User: A phenylalanine in a loop near the C-terminus marks one edge of a largely beta-strand site on NapD, a chaperone from Psychromonas. What does this site want from a nanobody?

The target: MKEEELHVSSLIVHVKSEQILDLTNSIKTMPRAELVTVTEHGKAIVIIEAANQRQIMECIDQINDIDGVVHTSLVYHEFEKSTQNNSEEIQ

The starting nanobody: QVQLVETGGGLVQTGGSLRLSCKASGRAFTVIAYGWFRQAPGKERDFVAKIIVAFSRLTYADSVKGRFTISRDNASNMVYLLMNNLKPEDTAVYYCAALVVLFEDGDIEGIDTYWGQGTQVTVSS

Computed backbone of the complex, before any changes:
């Protein structure tokens, strides 16, 4: 894996309706995640931004472990072509 | 369905300025991110700028940093690209793109990416 660059992924989170507030509060404690929207039917959109794919997956695992989360679906973004190169700026 | 329509392209002298606009319209959607891309004749489509709505994060290609500014208006589903100090190498068709959440019957249906048809920007020497 080359060095780190910002990676953005969307996650569809299925949560039991009675635990929507718990999900919302848990996401607020995760610095790499933001809740975009959640419906009363227990579907939520969470955006994850991290330095690499491993950190994306760790964040997904944390969300899967939240009480009441039934299922998560990762949606990939081919929306970005980063122009940041990784070849120096070591300080 | 979501449609994106770009406006504001045209012919401008080197050193000039243009402001591109893109309107996302449709039924039952929320925008997650906007992007501007460009394609010069005979070249691949290149990233120009993007904004991630939830993080309010702006990212620019190195070639446009300090000259271009992306901004948005949530109320109107508009995204803008203010292009200052234009150079002949900025000549291209500029495309707007949006990553959106789609809703059906008050619930999330899915996430998808939409593209506009492009607007020509020509920078003359």
């Amino acid at each position: 894996m080359k060095e780190e660059e910002l990676h953005v992924s969307s996650l569809i989170v299925h949560v039991k309706s009675e635990q929507i507030l718990d999900l919302t509060n848990s996401i607020k404690t995760m610095p790499r995640a933001e809740l975009v929207t959640v419906t009363e039917h227990g579907k939520a959109i969470v955006i994850i931004e991290a330095a690499n794919q491993r950190q994306i997956m760790e964040c997904i695992d944390q969300i899967n472990d939240i009480d009441g989360v039934v299922h998560t679906s990762l949606v990939y973004h081919e929306f970005e072509k980063s122009t940041q190169n990784n070849s120096e700026e070591i300080q | 369905q979501v449609q994106l329509v770009e406006t504001g392209g045209g012919l401008v002298q080197t050193g000039g300025s243009l402001r591109l606009s893109c309107k996302a319209s449709g039924r039952a959607f929320t925008v997650i991110a906007y992007g501007w891309f460009r394609q010069a004749p005979g070249k691949e489509r290149d990233f120009v700028a993007k904004i991630i709505v939830a993080f309010s994060r702006l990212t620019y290609a190195d070639s446009v940093k300090g000259r271009f500014t992306i901004s948005r208006d949530n109320a109107s589903n508009m995204v803008y690209l203010l292009m200052n100090n234009l150079k002949p190498e900025d000549t291209a068709v500029y495309y707007c793109a949006a990553l959106v959440v789609l809703f059906e019957d008050g619930d999330i249906e899915g996430i998808d990416t939409y593209w506009g048809q492009g607007t020509q920007v020509t920078v003359s020497s």

Reply: Every structure and outcome here is a computed prediction, untested by experiment. Numbering runs sequentially along each chain and follows no antibody scheme. Mutated residues are always the binder's, and those they touch are NapD's. Each variant is built on the incumbent, the best design so far.

User: Take leucine in place of Ile32, which touches Ile47 from CDR1. In CDR2, add glycine in place of Ser56, which has no steady contact, and threonine in place of Arg57, which touches Leu6 and salt-bridges Glu49. Is this variant predicted to bind more strongly than the start?

Reply: Yes, stronger binding is predicted, and all three mutations carry forward. Leu32 reaches Val36, Ile45 and Ile47, while Thr57 hydrogen-bonds to Glu49. Fuller coverage of that hydrophobic patch may help, though no mutation is isolated.

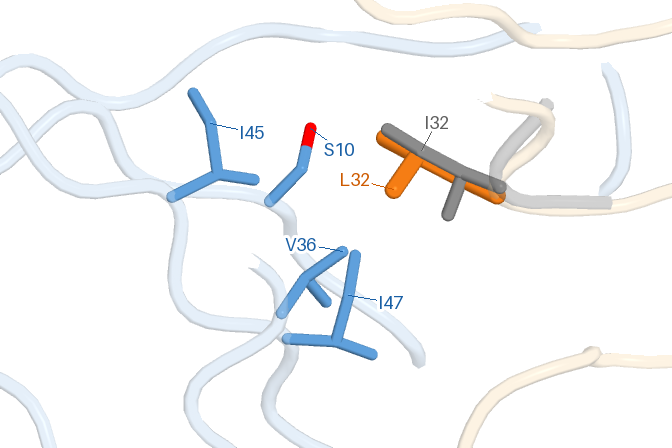
Leucine (orange) in place of Ile32 (gray), with target Val36, Ile45 and Ile47 (blue). Dashes in these pictures mark polar contacts in a single prediction; the text counts only contacts that most of the models share.

User: Consider leucine in place of Tyr34 in CDR1, and phenylalanine in place of both Ala97 and Ile108 in CDR3. Tyr34 grazes Phe79, Ala97 rests against it, and Ile108 contacts Thr39, Lys43, Ala44 and Ile45. How does predicted affinity compare?

Reply: It falls far short of the incumbent. No reliable pose emerges, so crowding by the new rings is only a guess.

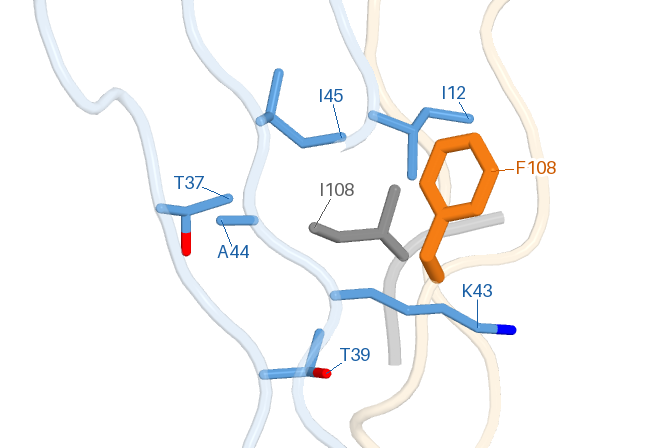
Phenylalanine in place of Ile108, with target Thr39, Lys43, Ala44 and Ile45.

User: Would weaker binding be expected with leucine in place of Tyr34 and proline in place of Gly35, both of which skim Phe79?

Reply: Yes, weaker binding is predicted. Neither new residue holds a contact, and binder Ala97 loses Phe79. Proline may distort the supporting backbone, or the tyrosine may be missed.

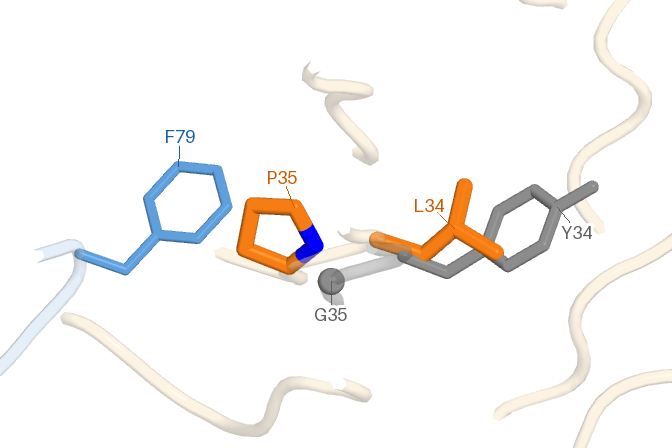
Proline in place of Gly35 and leucine in place of Tyr34, with target Phe79.

User: Try isoleucine in place of Leu32 on the hydrophobic patch. In CDR3, add leucine in place of Gly106, which brushes Thr39 and His41, and valine in place of Thr113, which touches Glu78 and Phe79. Is predicted binding stronger?

Reply: No, weaker. Ile32 keeps only Ile47, Val113 loses Glu78, and Leu106 gains nothing. Leucine's shape probably spans the patch better than isoleucine's.

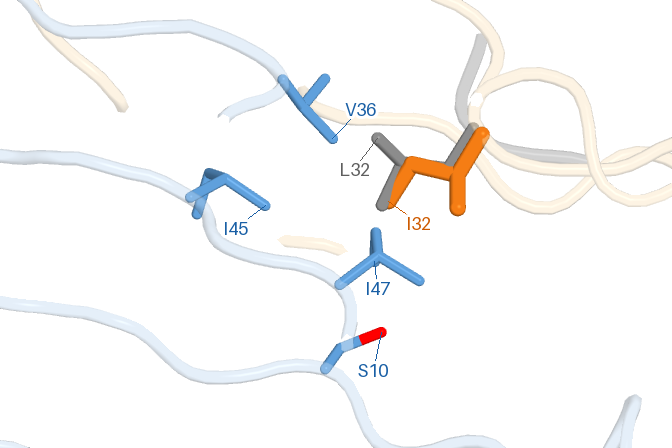
Isoleucine in place of Leu32, with target Val36, Ile45 and Ile47.

User: How does modelled affinity compare with glutamate in place of Leu32 on that patch, phenylalanine in place of the binder's Ala33 against Phe79, and tyrosine in place of Thr57 against Leu6 and Glu49?

Reply: It falls far below the incumbent's, with no dependable pose to explain why. A charge facing hydrophobic side chains could be costly, as could the added bulk.

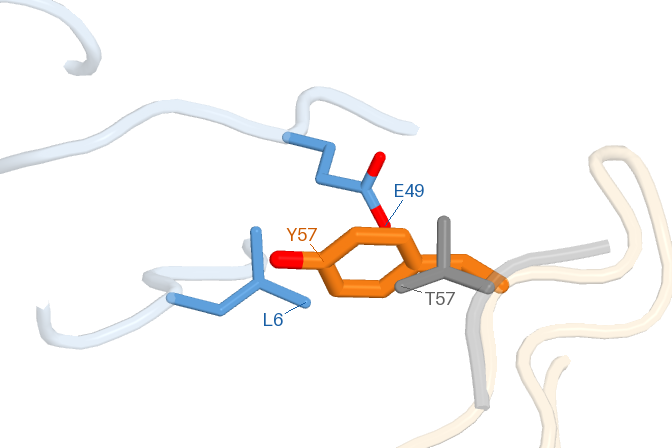
Tyrosine in place of Thr57, laid onto the earlier design's pose, with target Leu6 and Glu49.

User: Take valine in place of Thr57, Glu49's partner; tyrosine in place of Ala97, against Phe79; and glutamate in place of Asp107, which hydrogen-bonds to Thr39, touches His41 and salt-bridges Lys43 from CDR3. Is this variant expected to bind less well than the incumbent?

Reply: Yes, far weaker binding is expected. The pose shifts, Val57 lacks the hydrogen bond, and Tyr97 finds no steady contact. Glu107 keeps Thr39 but loses the salt bridge, suggesting that length matters alongside charge.

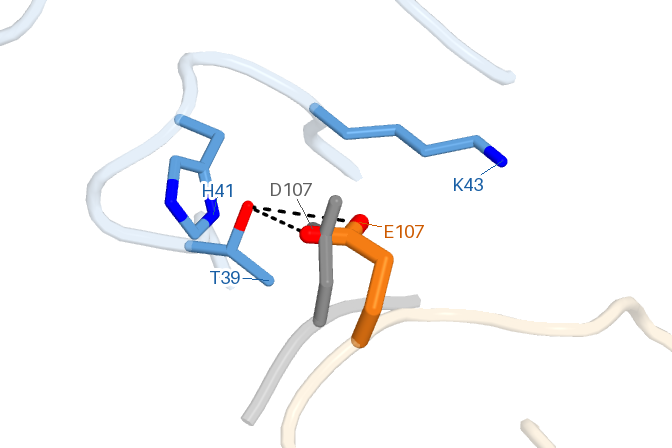
Glutamate in place of Asp107, with target Thr39, His41 and Lys43.

User: CDR2's Phe55 lies against NapD's Arg32, Ala33, Glu34, Ile47 and Glu49. Is stronger binding predicted with tyrosine in place of Phe55, plus valine in place of Ala97 beside Phe79?

Reply: No, much weaker. Val97 still touches Phe79, while Tyr55 trades much of the ring's packing for hydrogen bonds to target backbone. These may not repay the cost of stripping water from its hydroxyl, though valine could also contribute.

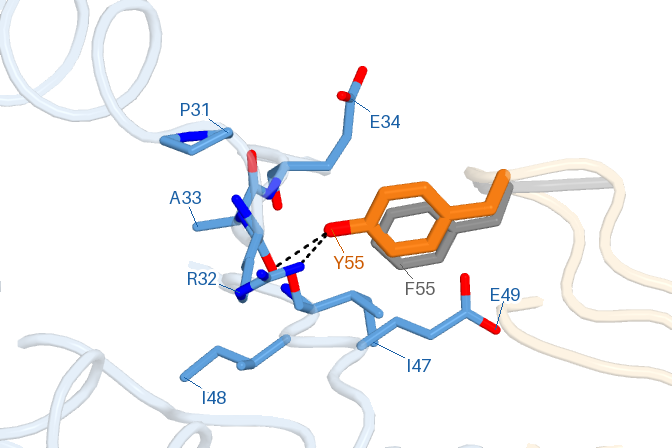
Tyrosine in place of Phe55, with target Arg32, Ala33, Glu34, Ile47 and Glu49.

User: How does predicted affinity compare with isoleucine in place of Gly106, just reaching Thr39 and His41, and aspartate in place of Thr113, against Glu78 and Phe79?

Reply: It falls short. Ile106 settles against Glu40 and His41, but Asp113 loses Phe79 and puts a negative charge beside Glu78, which probably repels it.

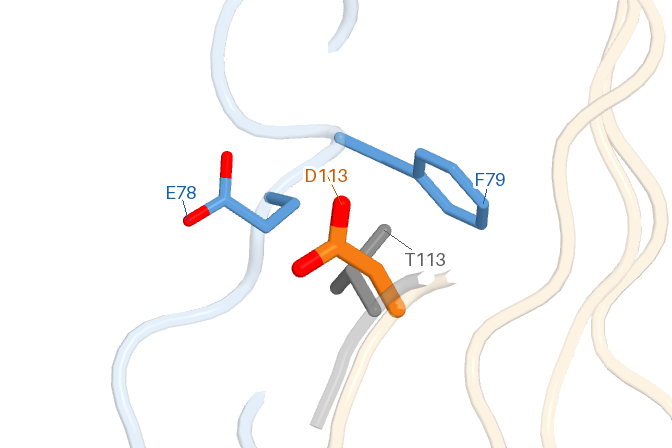
Aspartate in place of Thr113, with target Glu78 and Phe79.

User: Would weaker binding be expected with alanine in place of Gly35, grazing Phe79, and glutamine in place of Asp107, engaging Thr39, His41 and Lys43?

Reply: Yes, weaker binding is predicted. Ala35 meets Phe79 more fully, but Gln107 keeps only His41. Losing both the hydrogen bond and the salt bridge is a plausible cause.

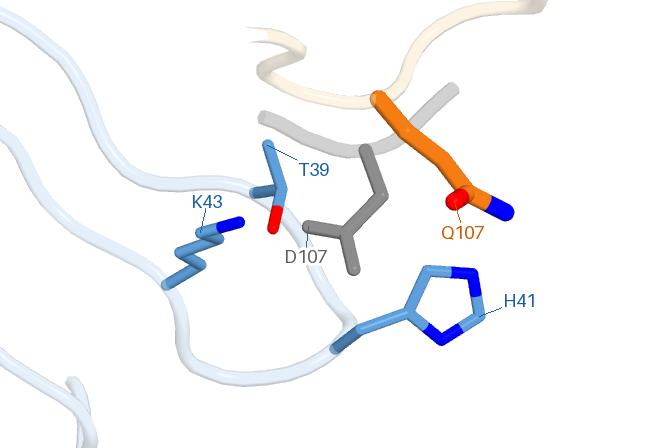
Glutamine in place of Asp107, with target Thr39, His41 and Lys43.

User: Is modelled binding stronger with asparagine in place of CDR2's Thr59, which brushes Leu6, and leucine in place of CDR3's Phe103, which rests on Thr37?

Reply: No, weaker. Asn59 only grazes Glu4, and Leu103 has no steady contact, perhaps because it lacks the ring's reach.

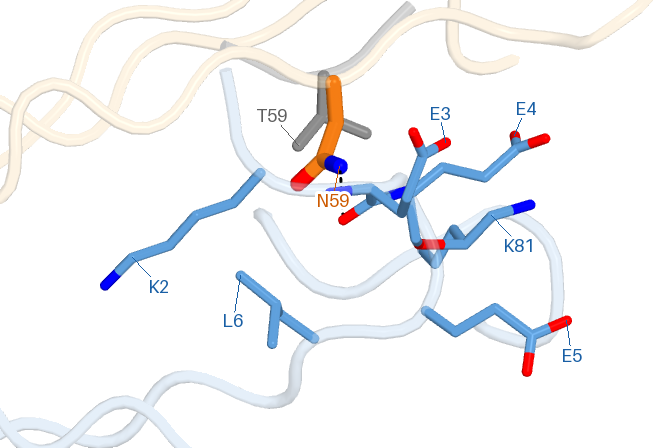
Asparagine in place of Thr59, with target Glu4 and Leu6.

User: Take tyrosine in place of Leu32 on the hydrophobic patch, and isoleucine in place of both Leu99, against His77 and Phe79, and Thr113, against Glu78 and Phe79. Is this variant expected to bind less well than the incumbent?

Reply: Yes, much weaker binding is expected. Tyr32 hydrogen-bonds to Ser10 but leaves Val36 and Ile45. Ile99 keeps its partners, and Ile113 moves to His77. The ring may fit poorly: the pose shifts, bringing binder Asp62 near the like-charged target Glu3.

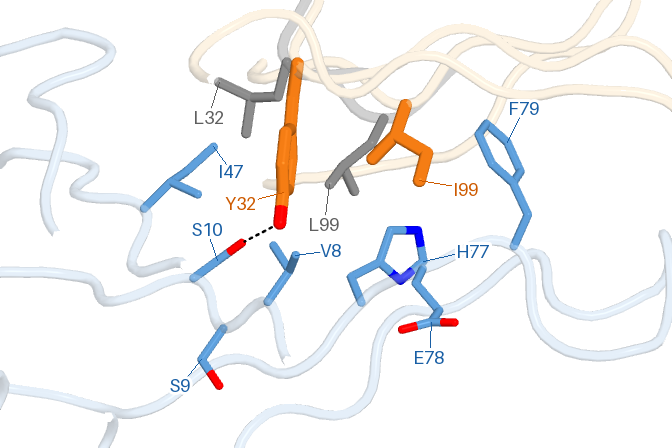
Tyrosine in place of Leu32 and isoleucine in place of Leu99, with target Ser10, Ile47, His77 and Phe79.

User: How does predicted affinity compare with leucine in place of CDR2's Ile52, against Val8, and tyrosine in place of Asp107, the partner of Thr39 and Lys43?

Reply: It falls far short. The pose is too uncertain to read, although tyrosine cannot supply aspartate's salt bridge.

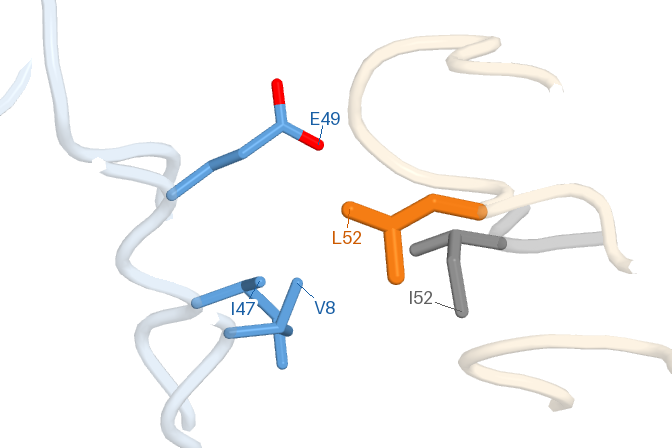
Leucine in place of Ile52, with target Val8, Ile47 and Glu49.

User: In CDR2, take alanine in place of Lys50, which hydrogen-bonds to Phe79's backbone; serine in place of Ala54, against Glu34; and histidine in place of Phe55, nestled by Arg32, Glu34 and Ile47. Is stronger binding predicted?

Reply: No, weaker. Ser54 and His55 both hydrogen-bond to Glu34, but the ring's other contacts vanish and Ala50 hardly reaches Phe79. The new bonds seem insufficient compensation.

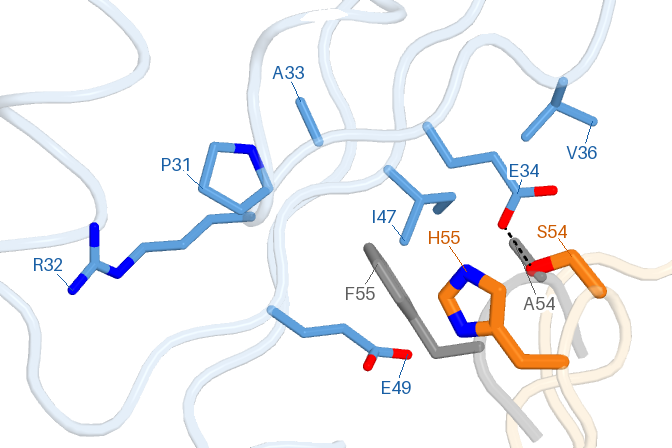
Histidine in place of Phe55 and serine in place of Ala54, with target Arg32, Glu34 and Ile47.

User: Would weaker binding be expected with glycine in place of Leu32 on the hydrophobic patch, proline in place of Tyr34 near Phe79, and tyrosine in place of Phe55 in its niche by Glu34?

Reply: Yes, far weaker binding is predicted. Gly32 merely skims Ile47 and Glu49, Pro34 holds no contact, and Tyr55 moves to Leu6, Glu49 and Ala50 in a shifted pose. Disturbing two hydrophobic anchors probably lets the binder slide.

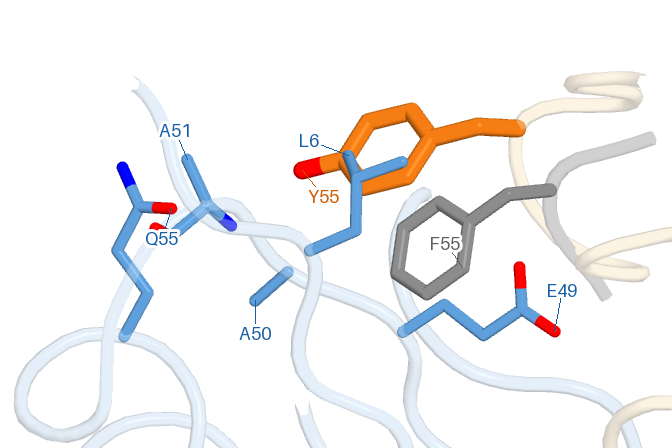
Tyrosine in place of Phe55, with the old binder laid onto the new pose beside target Leu6, Glu49 and Ala50.

User: Consider threonine in place of Ala28, which has no steady contact from CDR1; proline in place of Ala54, against Glu34; and asparagine in place of Thr113, against Glu78 and Phe79. How does computed affinity compare?

Reply: It closely matches that of the incumbent, which stays. Pro54 adds Val36 and Ile47, while Asn113 retains only a faint touch on Phe79. Gain and loss may cancel.

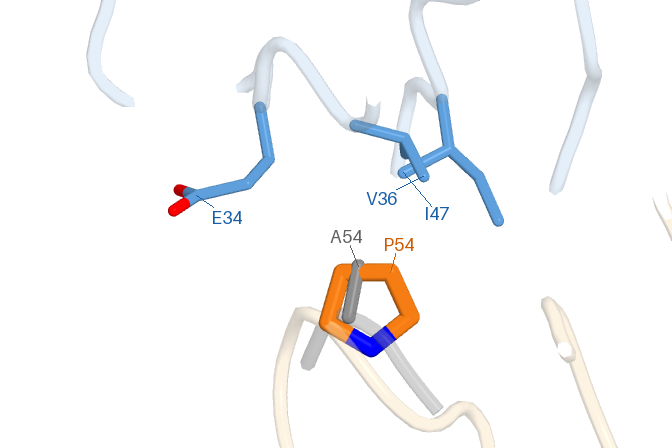
Proline in place of Ala54, with target Glu34, Val36 and Ile47.

User: Take leucine in place of the binder's Ala33, against Phe79; tyrosine in place of Ile52, against Val8; and arginine in place of Thr57, hydrogen-bonded to Glu49. Is predicted binding stronger?

Reply: No, far weaker, although Arg57 salt-bridges Glu49 and Tyr52 hydrogen-bonds to Glu78. The pose shifts, Leu33 meets Tyr76, and binder Ala97 and Leu99 lose Phe79. The larger side chains may push the surfaces out of register.

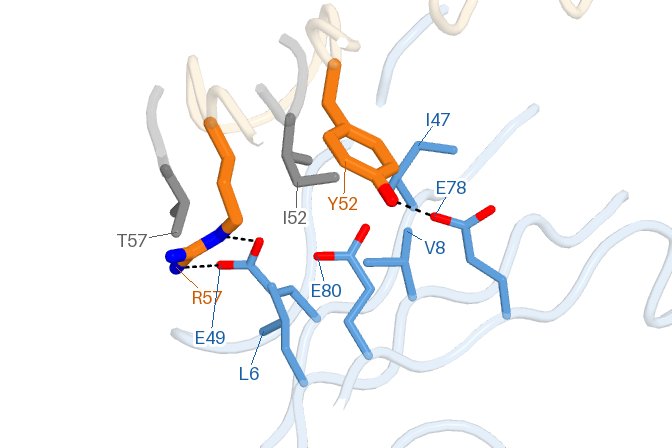
Tyrosine in place of Ile52 and arginine in place of Thr57, with target Val8, Glu49 and Glu78.

User: How does predicted affinity compare with serine in place of Leu32 on the hydrophobic patch, leucine in place of Phe55 in its niche, and alanine in place of Thr59, brushing Leu6?

Reply: It falls far short. Ser32 keeps only Val36, Leu55 only Glu34, and Ala59 nothing steady. Lost hydrophobic packing is the likely cause.

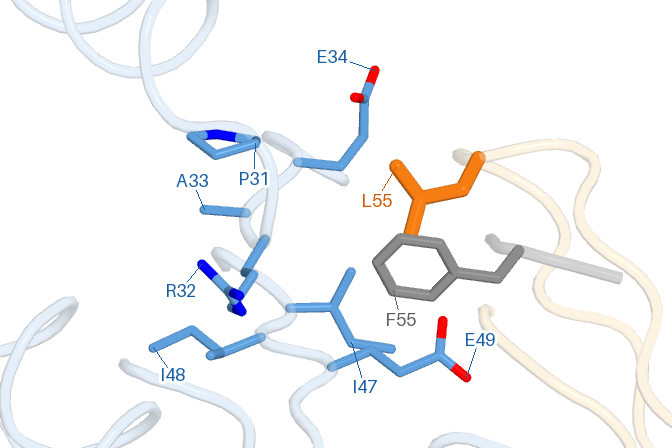
Leucine in place of Phe55, with target Arg32, Glu34, Ile47 and Glu49.

User: Would weaker binding be expected with two CDR1 mutations, isoleucine in place of Thr30, grazing Val36, and serine in place of Ala33, against Phe79?

Reply: No, better binding is predicted, and both mutations are kept. Ile30 rests on Thr37, Ser33 eases away from Phe79, and binder Lys50 gains a salt bridge to Glu80. The added packing or the bridge may help, but neither mutation can be credited alone.

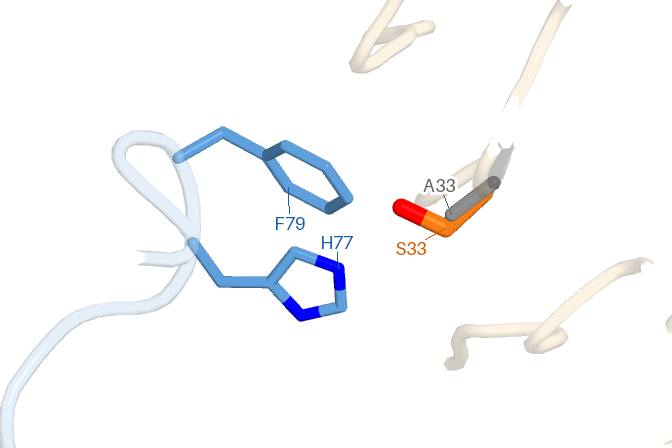
Serine in place of the binder's Ala33, with target His77 and Phe79.

User: Which design is best overall?

Reply: This incumbent, carrying Ile30, Leu32, Ser33, Gly56 and Thr57, is predicted to bind far better than the start, with a confidently modelled interface.

Its sequence: QVQLVETGGGLVQTGGSLRLSCKASGRAFIVLSYGWFRQAPGKERDFVAKIIVAFGTLTYADSVKGRFTISRDNASNMVYLLMNNLKPEDTAVYYCAALVVLFEDGDIEGIDTYWGQGTQVTVSS

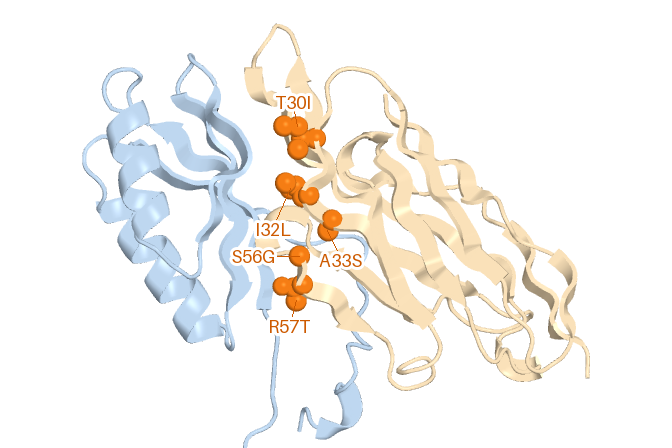
The final complex, with NapD pale blue, the nanobody pale orange and side chains that differ from the start as orange spheres.

User: So what does NapD want from a binder?

Reply: Because the mutations come in groups, each preference is an inference. The predictions favor closely fitted hydrophobic side chains across NapD's strands: leucine at binder position 32 over Val36, Ile45 and Ile47, and phenylalanine at 55 in the niche by Glu34 and Ile47. Around them, binder Ile30 and Phe103 cover Thr37, Ile52 meets Val8, and Val101, Ile108 and Ile111 gather on Ile45.

For polar contacts, they favor aspartate at binder position 107 by Thr39 and Lys43, threonine at 57 for Glu49, and lysine at 50 for Glu80. Near NapD's Phe79, which the binder's framework Phe37 touches, they favor small residues at binder positions 33, 35 and 97.

They disfavor bulk at those small positions, a negative charge facing NapD's Glu78, and giving up hydrophobic packing at binder positions 32 or 55, even in exchange for new hydrogen bonds.